# Designing a nanobody against formamidopyrimidine-DNA glycosylase

The target is formamidopyrimidine-DNA glycosylase from Shewanella sp.

Target sequence: PELPEVEVTRQGIAPHLVEQTVVDLVIRNASLRWPVPELAKQIIGQTIRQVRRRAKYLLIDTDAGTSIVHLGMSGSLRILPHDTPVEKHDHIDLVLANGRILRFNDPRRFGAWLWCQLPEEAHPLLEKLGPEPLTDAFNVNQLAAALAGKKKAIKLCLMDNHIVVGVGNIYANEALFAAGIHPEAEAGKIDIERLTVLVAEVKQILAHAIKQGGTTLKDFTNAEGKPGYFAQKLHVYGRGGETCTQCGNLLSEIRLGQRTTVFCGICQTR

Starting nanobody, numbered sequentially rather than by an antibody scheme: QVQLQESGGGLVQAGGSLRLSCAASGSISSNDSMGWYRQAPGKQREFVAISMGRRTFYAGSVKGRFTISRDNAKNTVYLQMNSLEPEDTAVYYCNVYQGVDLYWGQGTQVTVSA

Predicted structure:
Amino acid sequence: PELPEVEVTRQGIAPHLVEQTVVDLVIRNASLRWPVPELAKQIIGQTIRQVRRRAKYLLIDTDAGTSIVHLGMSGSLRILPHDTPVEKHDHIDLVLANGRILRFNDPRRFGAWLWCQLPEEAHPLLEKLGPEPLTDAFNVNQLAAALAGKKKAIKLCLMDNHIVVGVGNIYANEALFAAGIHPEAEAGKIDIERLTVLVAEVKQILAHAIKQGGTTLKDFTNAEGKPGYFAQKLHVYGRGGETCTQCGNLLSEIRLGQRTTVFCGICQTR
Amino acid sequence: QVQLQESGGGLVQAGGSLRLSCAASGSISSNDSMGWYRQAPGKQREFVAISMGRRTFYAGSVKGRFTISRDNAKNTVYLQMNSLEPEDTAVYYCNVYQGVDLYWGQGTQVTVSA
Repeated sequence: PELPEVEVTRQGIAPHLVEQTVVDLVIRNASLRWPVPELAKQIIGQTIRQVRRRAKYLLIDTDAGTSIVHLGMSGSLRILPHDTPVEKHDHIDLVLANGRILRFNDPRRFGAWLWCQLPEEAHPLLEKLGPEPLTDAFNVNQLAAALAGKKKAIKLCLMDNHIVVGVGNIYANEALFAAGIHPEAEAGKIDIERLTVLVAEVKQILAHAIKQGGTTLKDFTNAEGKPGYFAQKLHVYGRGGETCTQCGNLLSEIRLGQRTTVFCGICQTR
Repeated sequence: QVQLQESGGGLVQAGGSLRLSCAASGSISSNDSMGWYRQAPGKQREFVAISMGRRTFYAGSVKGRFTISRDNAKNTVYLQMNSLEPEDTAVYYCNVYQGVDLYWGQGTQVTVSA
């Protein structure tokens, strides 16, 4: 899941969690990206105050601390009746007093379920994160300052969570196409006018993805489907060798930072 | 509509036992969550014990001392409270969730003297 899918997940689960009392945390498999800490059980007896998001982390707040949840590559969350049969890869249930559970399924176990009693700014996973892209903290002046002197390709910088969070491979490809910027362009040499367009396109693409994901919100109370996962029309990603939707030229495909990168060599300039 | 009536509260010495009952009017499914909460003077209401289907859940402070049980035929939930401590002094409330609907009883006073 990318940032839009995680935000849709937050929106889908939050109405079912806020102001609910937690009566148990059932850990069937603690072996995720990091072991689920025993301290995570301090949530038992607590009332959930809010469900937030920072980058791709979901933050479930209580007065005693915050559960930090990451979906990894294959993780999903659902709101289910407590008596719903356990399936393969259902690793964690957060049991609520109203007879519902928040169930975490993660076949690859690259996700995380952690507990934080520190200010989140001090947590090792959160402390060095860049700004949220859909806030005013991500803006052309901030981006230009972060890119100053950088010789790396702009795509790699855009995907760097210390510069801006939540721009993954799909959205980096799409935003650079929309902005007309070659993915290998030297980040520190892109002029302010072109960065202004790039910032706007990143915001527009992520906001549109979240809006489209709103159509899946009812799926979070359903045992079927993939809540928070939704299709988008893509201009370049996954379309190497096909024609550019803007100019008709064949799309180029390269490997950049071990990631597939697709761009139009006519529309996207260095 | 569900109406709940608690009974069985009272005064007891530390180390003693009480059994609370909560009778529900109306139709209750065995999978509906029924539970006990308590509120001591000056404190927020807190979860004590919950029964949903075949599962039971207890607050850490009462685990091992209190037992929730349920008679689905009588629409009644019970709380057996053993080894009572003065800290257990509170008004005890019964509730039930039916989907999004939450119903509370009027409460029964439990007082545990030293």

All structures and binding outcomes here are computed predictions, with no experimental measurements behind them.

## CDR2 and the target's strands

The first variant combines M52I, F57Y and L102R: a far better binder, by prediction. In CDR2, M52 lies against target H82, V95 and G99, while the shorter isoleucine keeps only H82 and G99. Y57 covers target V23, D24 and V95, as the phenylalanine does. In CDR3, R102 grazes target T21, where leucine has no lasting contact. Binder I50 also loses its contact with target V23, so the contacts do not explain a gain this large. All three changes carry forward as the current lead.

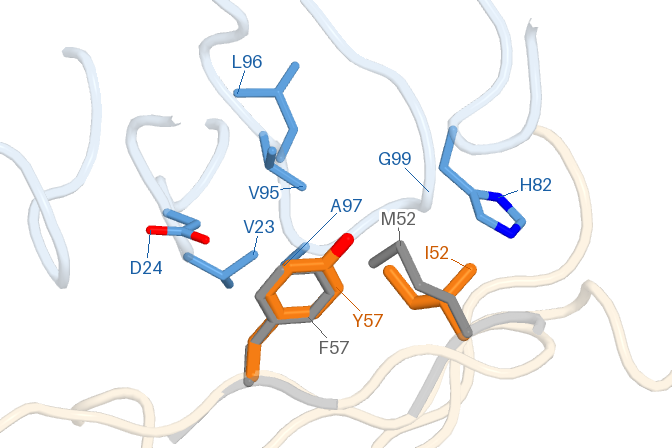
M52I and F57Y, with old side chains in gray and new ones in orange, beside target V23, D24, H82, V95 and G99 in blue. Each close-up shows one of several predicted models, with close polar atoms joined by dashes; a bond that most other predictions lack is treated as absent in the text.

Assuming the binder acquires R55D and Y57R, the modelled complex will be much less stable. In the current lead, R55 only brushes target H82, while Y57 rests on target V23, D24 and V95. The variant cannot be placed reliably, so its contacts are unknown. Arginine may be a poor substitute for a ring lying over two valines, even with an aspartate nearby, though the charge reversal at 55 could also contribute.

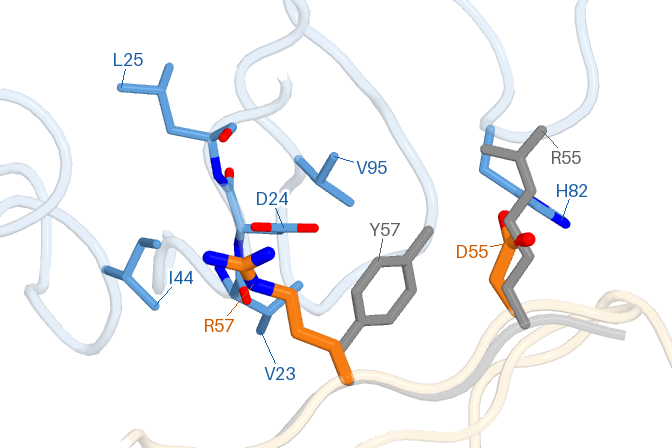
Y57R and R55D, overlaid on the lead's pose, near target V23, D24, H82 and V95.

With N31E, S33T and Y57L, the binder is expected to bind much less tightly. The lead's N31 skims target H82 and D83, and its S33 hydrogen-bonds to the backbone of target A97 while touching N98. No dependable complex emerges for the variant. Threonine's extra methyl group might crowd that loop, or leucine might cover the target's valines less fully than tyrosine.

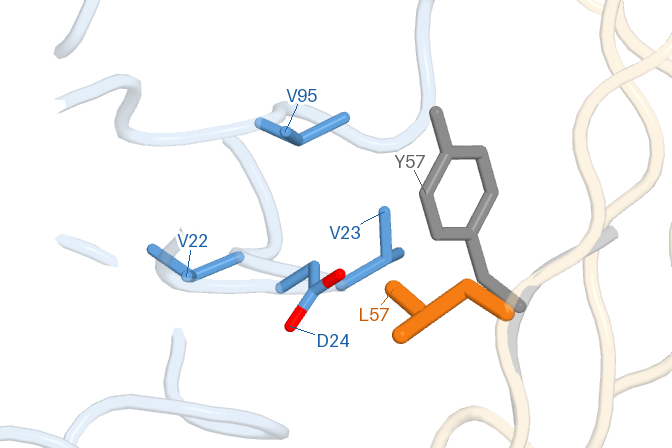
Y57L, overlaid on the lead's pose, beside target V23, D24 and V95.

## CDR1 and its CDR2 neighbours

Were the binder to take on N31D and S33P, the predicted result would be an improvement in binding. D31 keeps a light touch on target H82 but not on D83. Proline gives up serine's hydrogen bond to target A97 and stays against N98, so that bond appears dispensable. Elsewhere, binder F47 gains contact with target G45, and binder I50 regains target V23. Proline may stiffen CDR1 in a shape that seats the whole face better, although neither change is tested alone. This variant becomes the current lead.

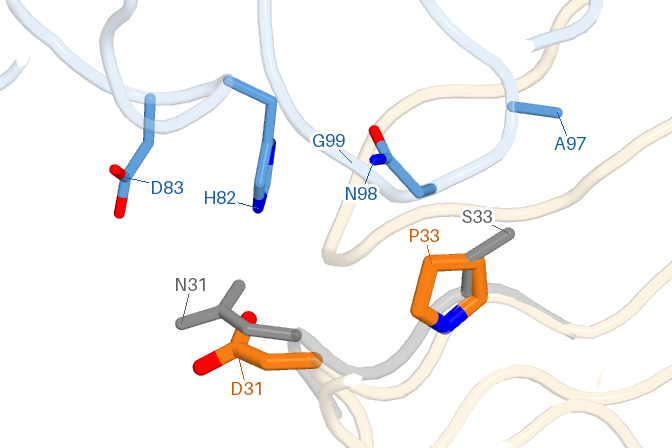
S33P and N31D beside target H82, D83, A97 and N98.

On this prediction, P33F and Y57F would make binding much weaker. The lead holds P33 against target N98 and Y57 against target V23, D24 and V95, whereas the variant has no convincing placement. Since the starting design docks with F57, the bulky ring at 33 is the likelier problem, but the missing tyrosine hydroxyl may matter too.

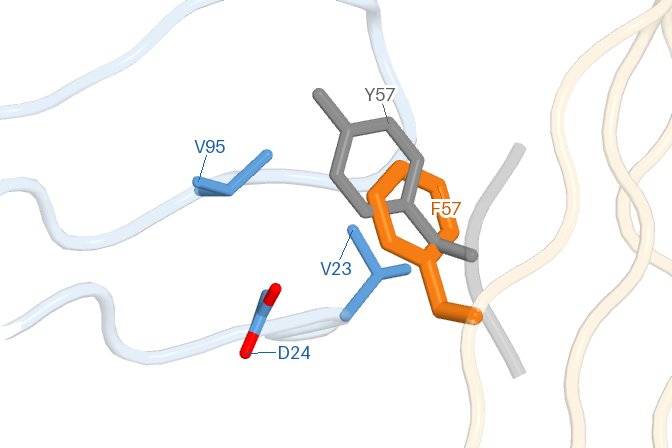
Y57F beside target V23, D24 and V95.

Next come P33G and I52F: a worse binder in the model. Glycine only grazes target A97 and N98, where proline sits firmly against N98. F52 keeps isoleucine's contacts with target H82 and G99 and adds A97. New hydrogen bonds also appear, from binder Y37 to target T21, and from the backbones of binder G99 and V100 to target N98 and Q20, respectively. Extra contacts therefore need not make a better design. One possible reading is that glycine's flexibility and weaker packing cost more than the additions repay.

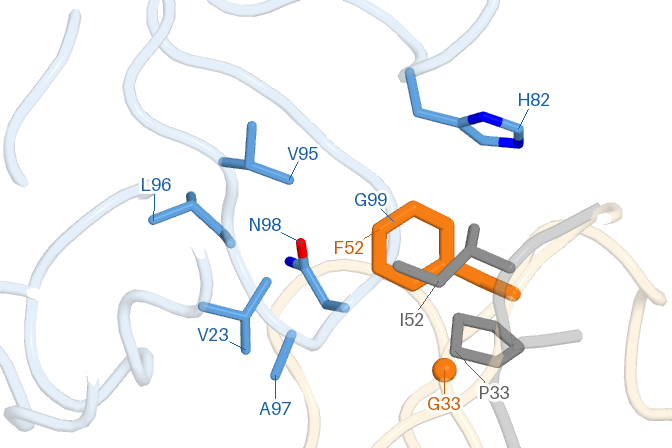
I52F and P33G beside target H82, A97, N98 and G99.

If the binder acquires I50F, I52F and Y57Q, the complex is predicted to be far less stable. In the lead, I50 meets target V23 and A97, I52 meets target H82 and G99, and Y57 spans target V23, D24 and V95. The variant finds no well-defined position. Two new rings may overfill this largely nonpolar contact, while glutamine puts a polar amide where an aromatic face covers the valines.

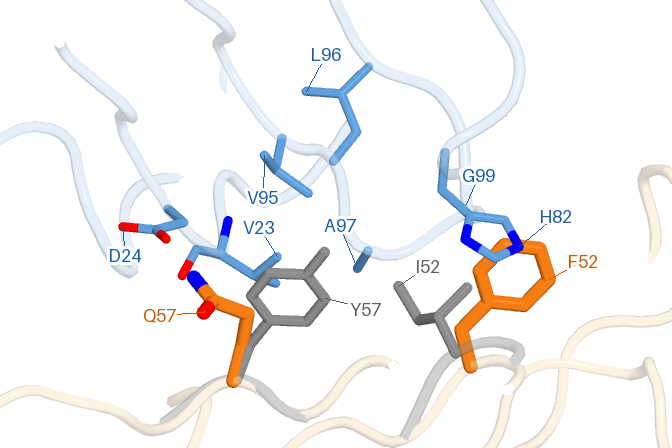
I52F and Y57Q, overlaid on the lead's pose, near target V23, D24, H82, V95 and G99.

## CDR3 and the surrounding positions

With Y58E and Y97K, the binder is expected to hold the target far less tightly. The lead's Y58 makes only glancing contact with target V23, but its Y97 lies against target A97 and N98. The variant's placement is uncertain. A flexible, charged lysine probably cannot reproduce the ring's flat packing, though the glutamate may share the blame.

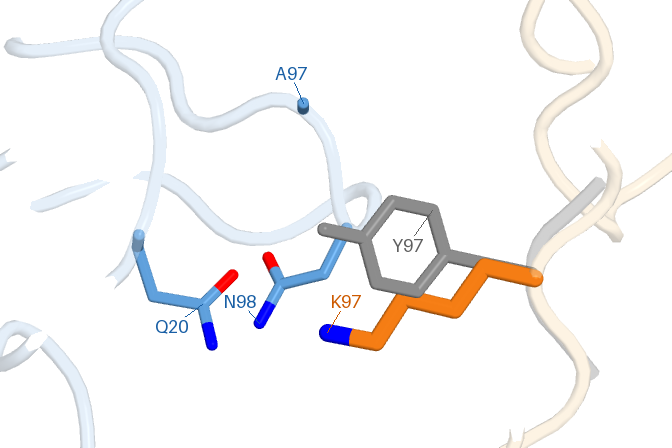
Y97K, overlaid on the lead's pose, beside target Q20, A97 and N98.

Were the binder to take on D31I, P33I and Y97D, the result would be a large loss of predicted binding. In the lead, D31 brushes target H82, while P33 and Y97 both press on the target loop carrying N98. No trustworthy pose remains after the changes. Replacing both of that loop's partners, one with a short, charged aspartate, plausibly removes too much support.

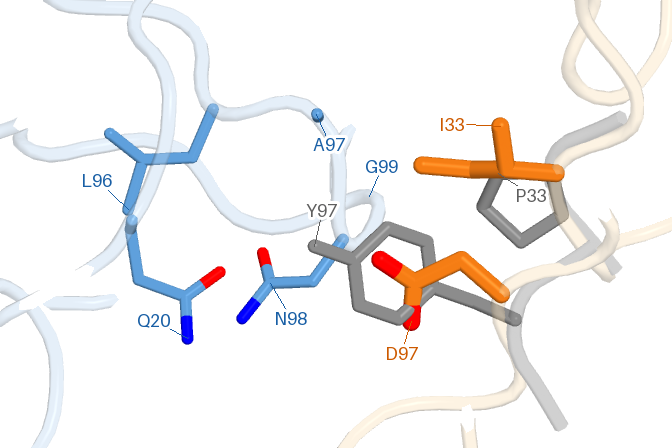
P33I and Y97D, overlaid on the lead's pose, near target Q20, A97 and N98.

On this prediction, R54S and V100D would make binding stronger. Neither position touches the target consistently, before or after, so direct contacts offer no explanation. Both changes make the binder more negative, and aspartate may suit an exposed site better than valine, but these are guesses. Both changes enter the current lead.

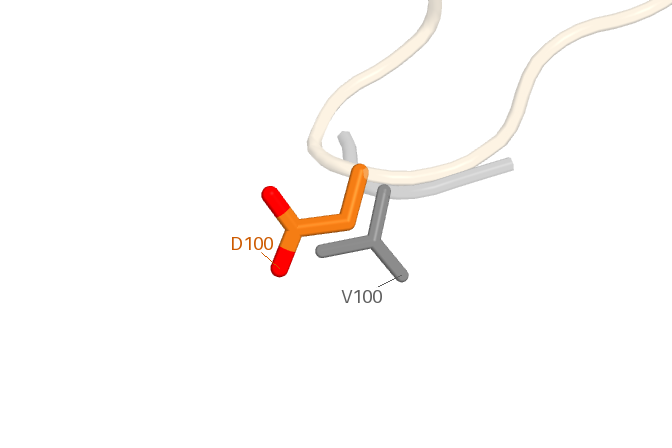
V100D, with no target residue close enough to be drawn.

I50D together with Y97L: a much worse binder, as computed. The lead's I50 rests on target V23 and A97, and its Y97 on target A97 and N98. The variant does not dock reliably. Burying a carboxylate against valine and alanine would strip away its water without supplying a polar partner, and leucine may fit the loop less well than a flat ring.

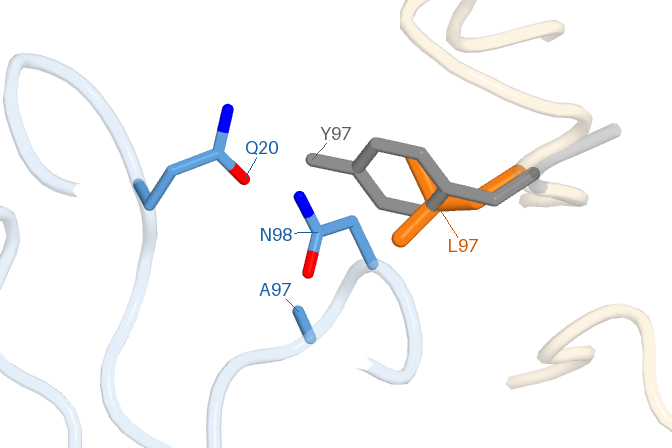
Y97L, overlaid on the lead's pose, beside target Q20, A97 and N98.

## Around target H82

Assuming the binder acquires D31N and G53D, the computed complex will be less stable. In the current lead, D31 now hydrogen-bonds to target H82, despite the like charge of target D83 nearby. Asparagine removes that repulsion but only skims H82. Position 53 touches target H82 lightly as either glycine or aspartate. The lost hydrogen bond may account for the decline, or CDR2 may need glycine's backbone freedom.

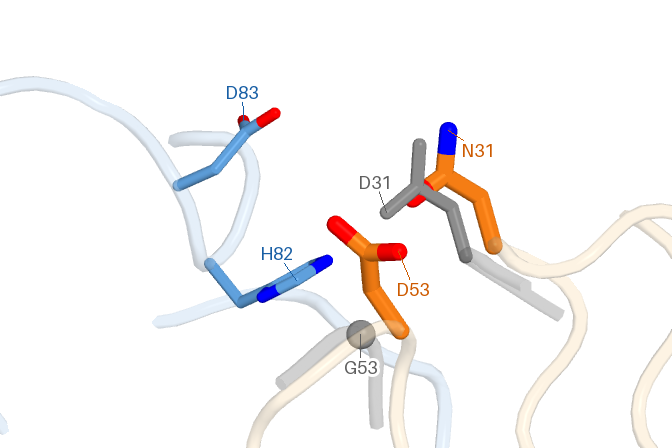
D31N and G53D beside target H82 and D83.

With I52M, S54R and Y57L, the binder is expected to bind far more loosely. M52 retains target H82 and G99 and adds A97, while position 54 still makes no steady contact. L57 keeps target V23 and D24 but loses V95, and binder D31 loses its hydrogen bond to target H82. These losses suggest a poorer fit, although the variant also undoes parts of two earlier gains.

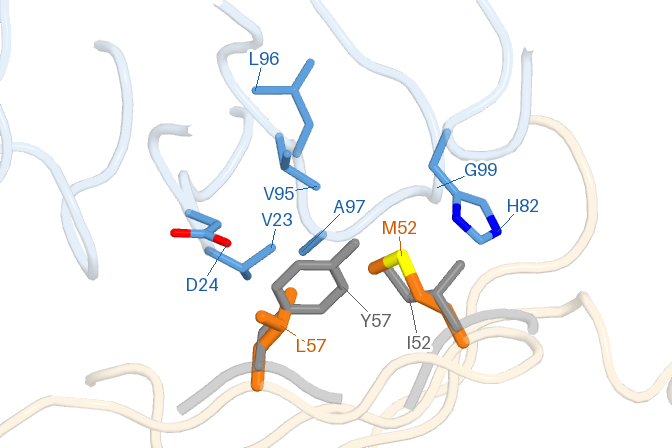
I52M and Y57L beside target V23, D24, H82, V95, A97 and G99.

Were the binder to adopt I52E, G53S and Y97F, the modelled result would be a severe loss of binding. The lead sets I52 against target H82 and G99, G53 lightly against target H82, and Y97 against target A97 and N98. The variant cannot be positioned with confidence. A charge in place of the nonpolar I52 is a plausible cause, but its effect cannot be separated from those of the other changes.

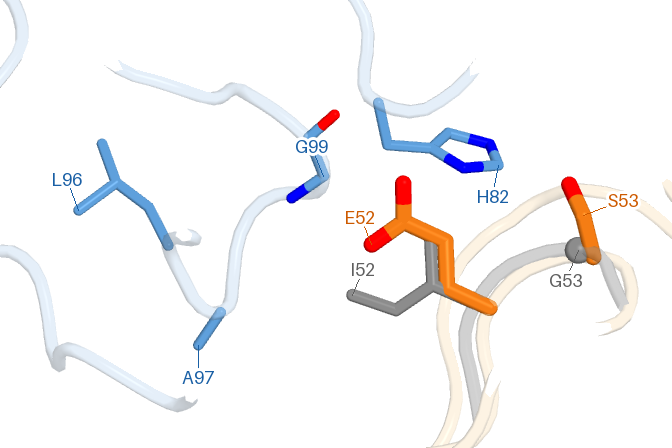
I52E and G53S, overlaid on the lead's pose, near target H82, A97 and G99.

## What this target wants from a binder

The best design overall carries N31D, S33P, M52I, R54S, F57Y, V100D and L102R. It is predicted to bind far better than the start, and its interface is modelled with confidence.

Final sequence: QVQLQESGGGLVQAGGSLRLSCAASGSISSDDPMGWYRQAPGKQREFVAISIGSRTYYAGSVKGRFTISRDNAKNTVYLQMNSLEPEDTAVYYCNVYQGDDRYWGQGTQVTVSA

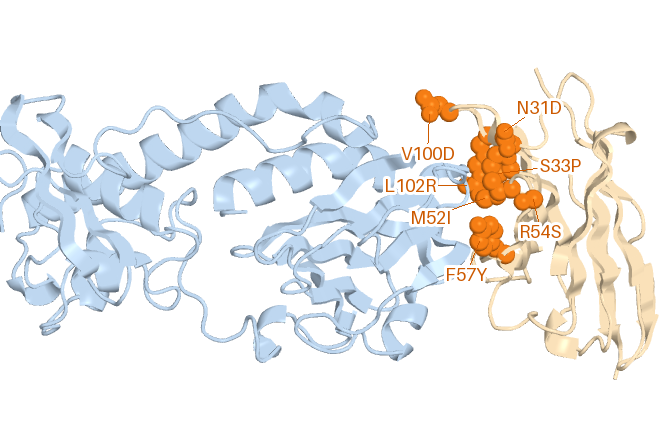
The whole final complex, with the target in pale blue, the binder in pale orange and side chains that differ from the start as orange spheres.

The predictions favor a mostly nonpolar binder face. Framework F47 covers target T21, V23 and G45. Medium-sized aliphatic side chains suit CDR2, with I50 on target V23 and A97 and I52 on target H82 and G99. Tyrosine is favored at 57, across target V23, D24 and V95, and at 97, where it joins the compact, rigid P33 against target A97 and N98. At the edge, binder D31 supplies a hydrogen bond to target H82, and away from the contacts S54 and D100 are favored as a pair.

The predictions argue against charges at binder positions 50, 52, 57 and 97, added bulk at 33, 50 and 52, and glycine at 33. Every variant that replaces Y57, Y97 or G53 also fares worse. Because all changes come in groups, each single-position preference remains an inference.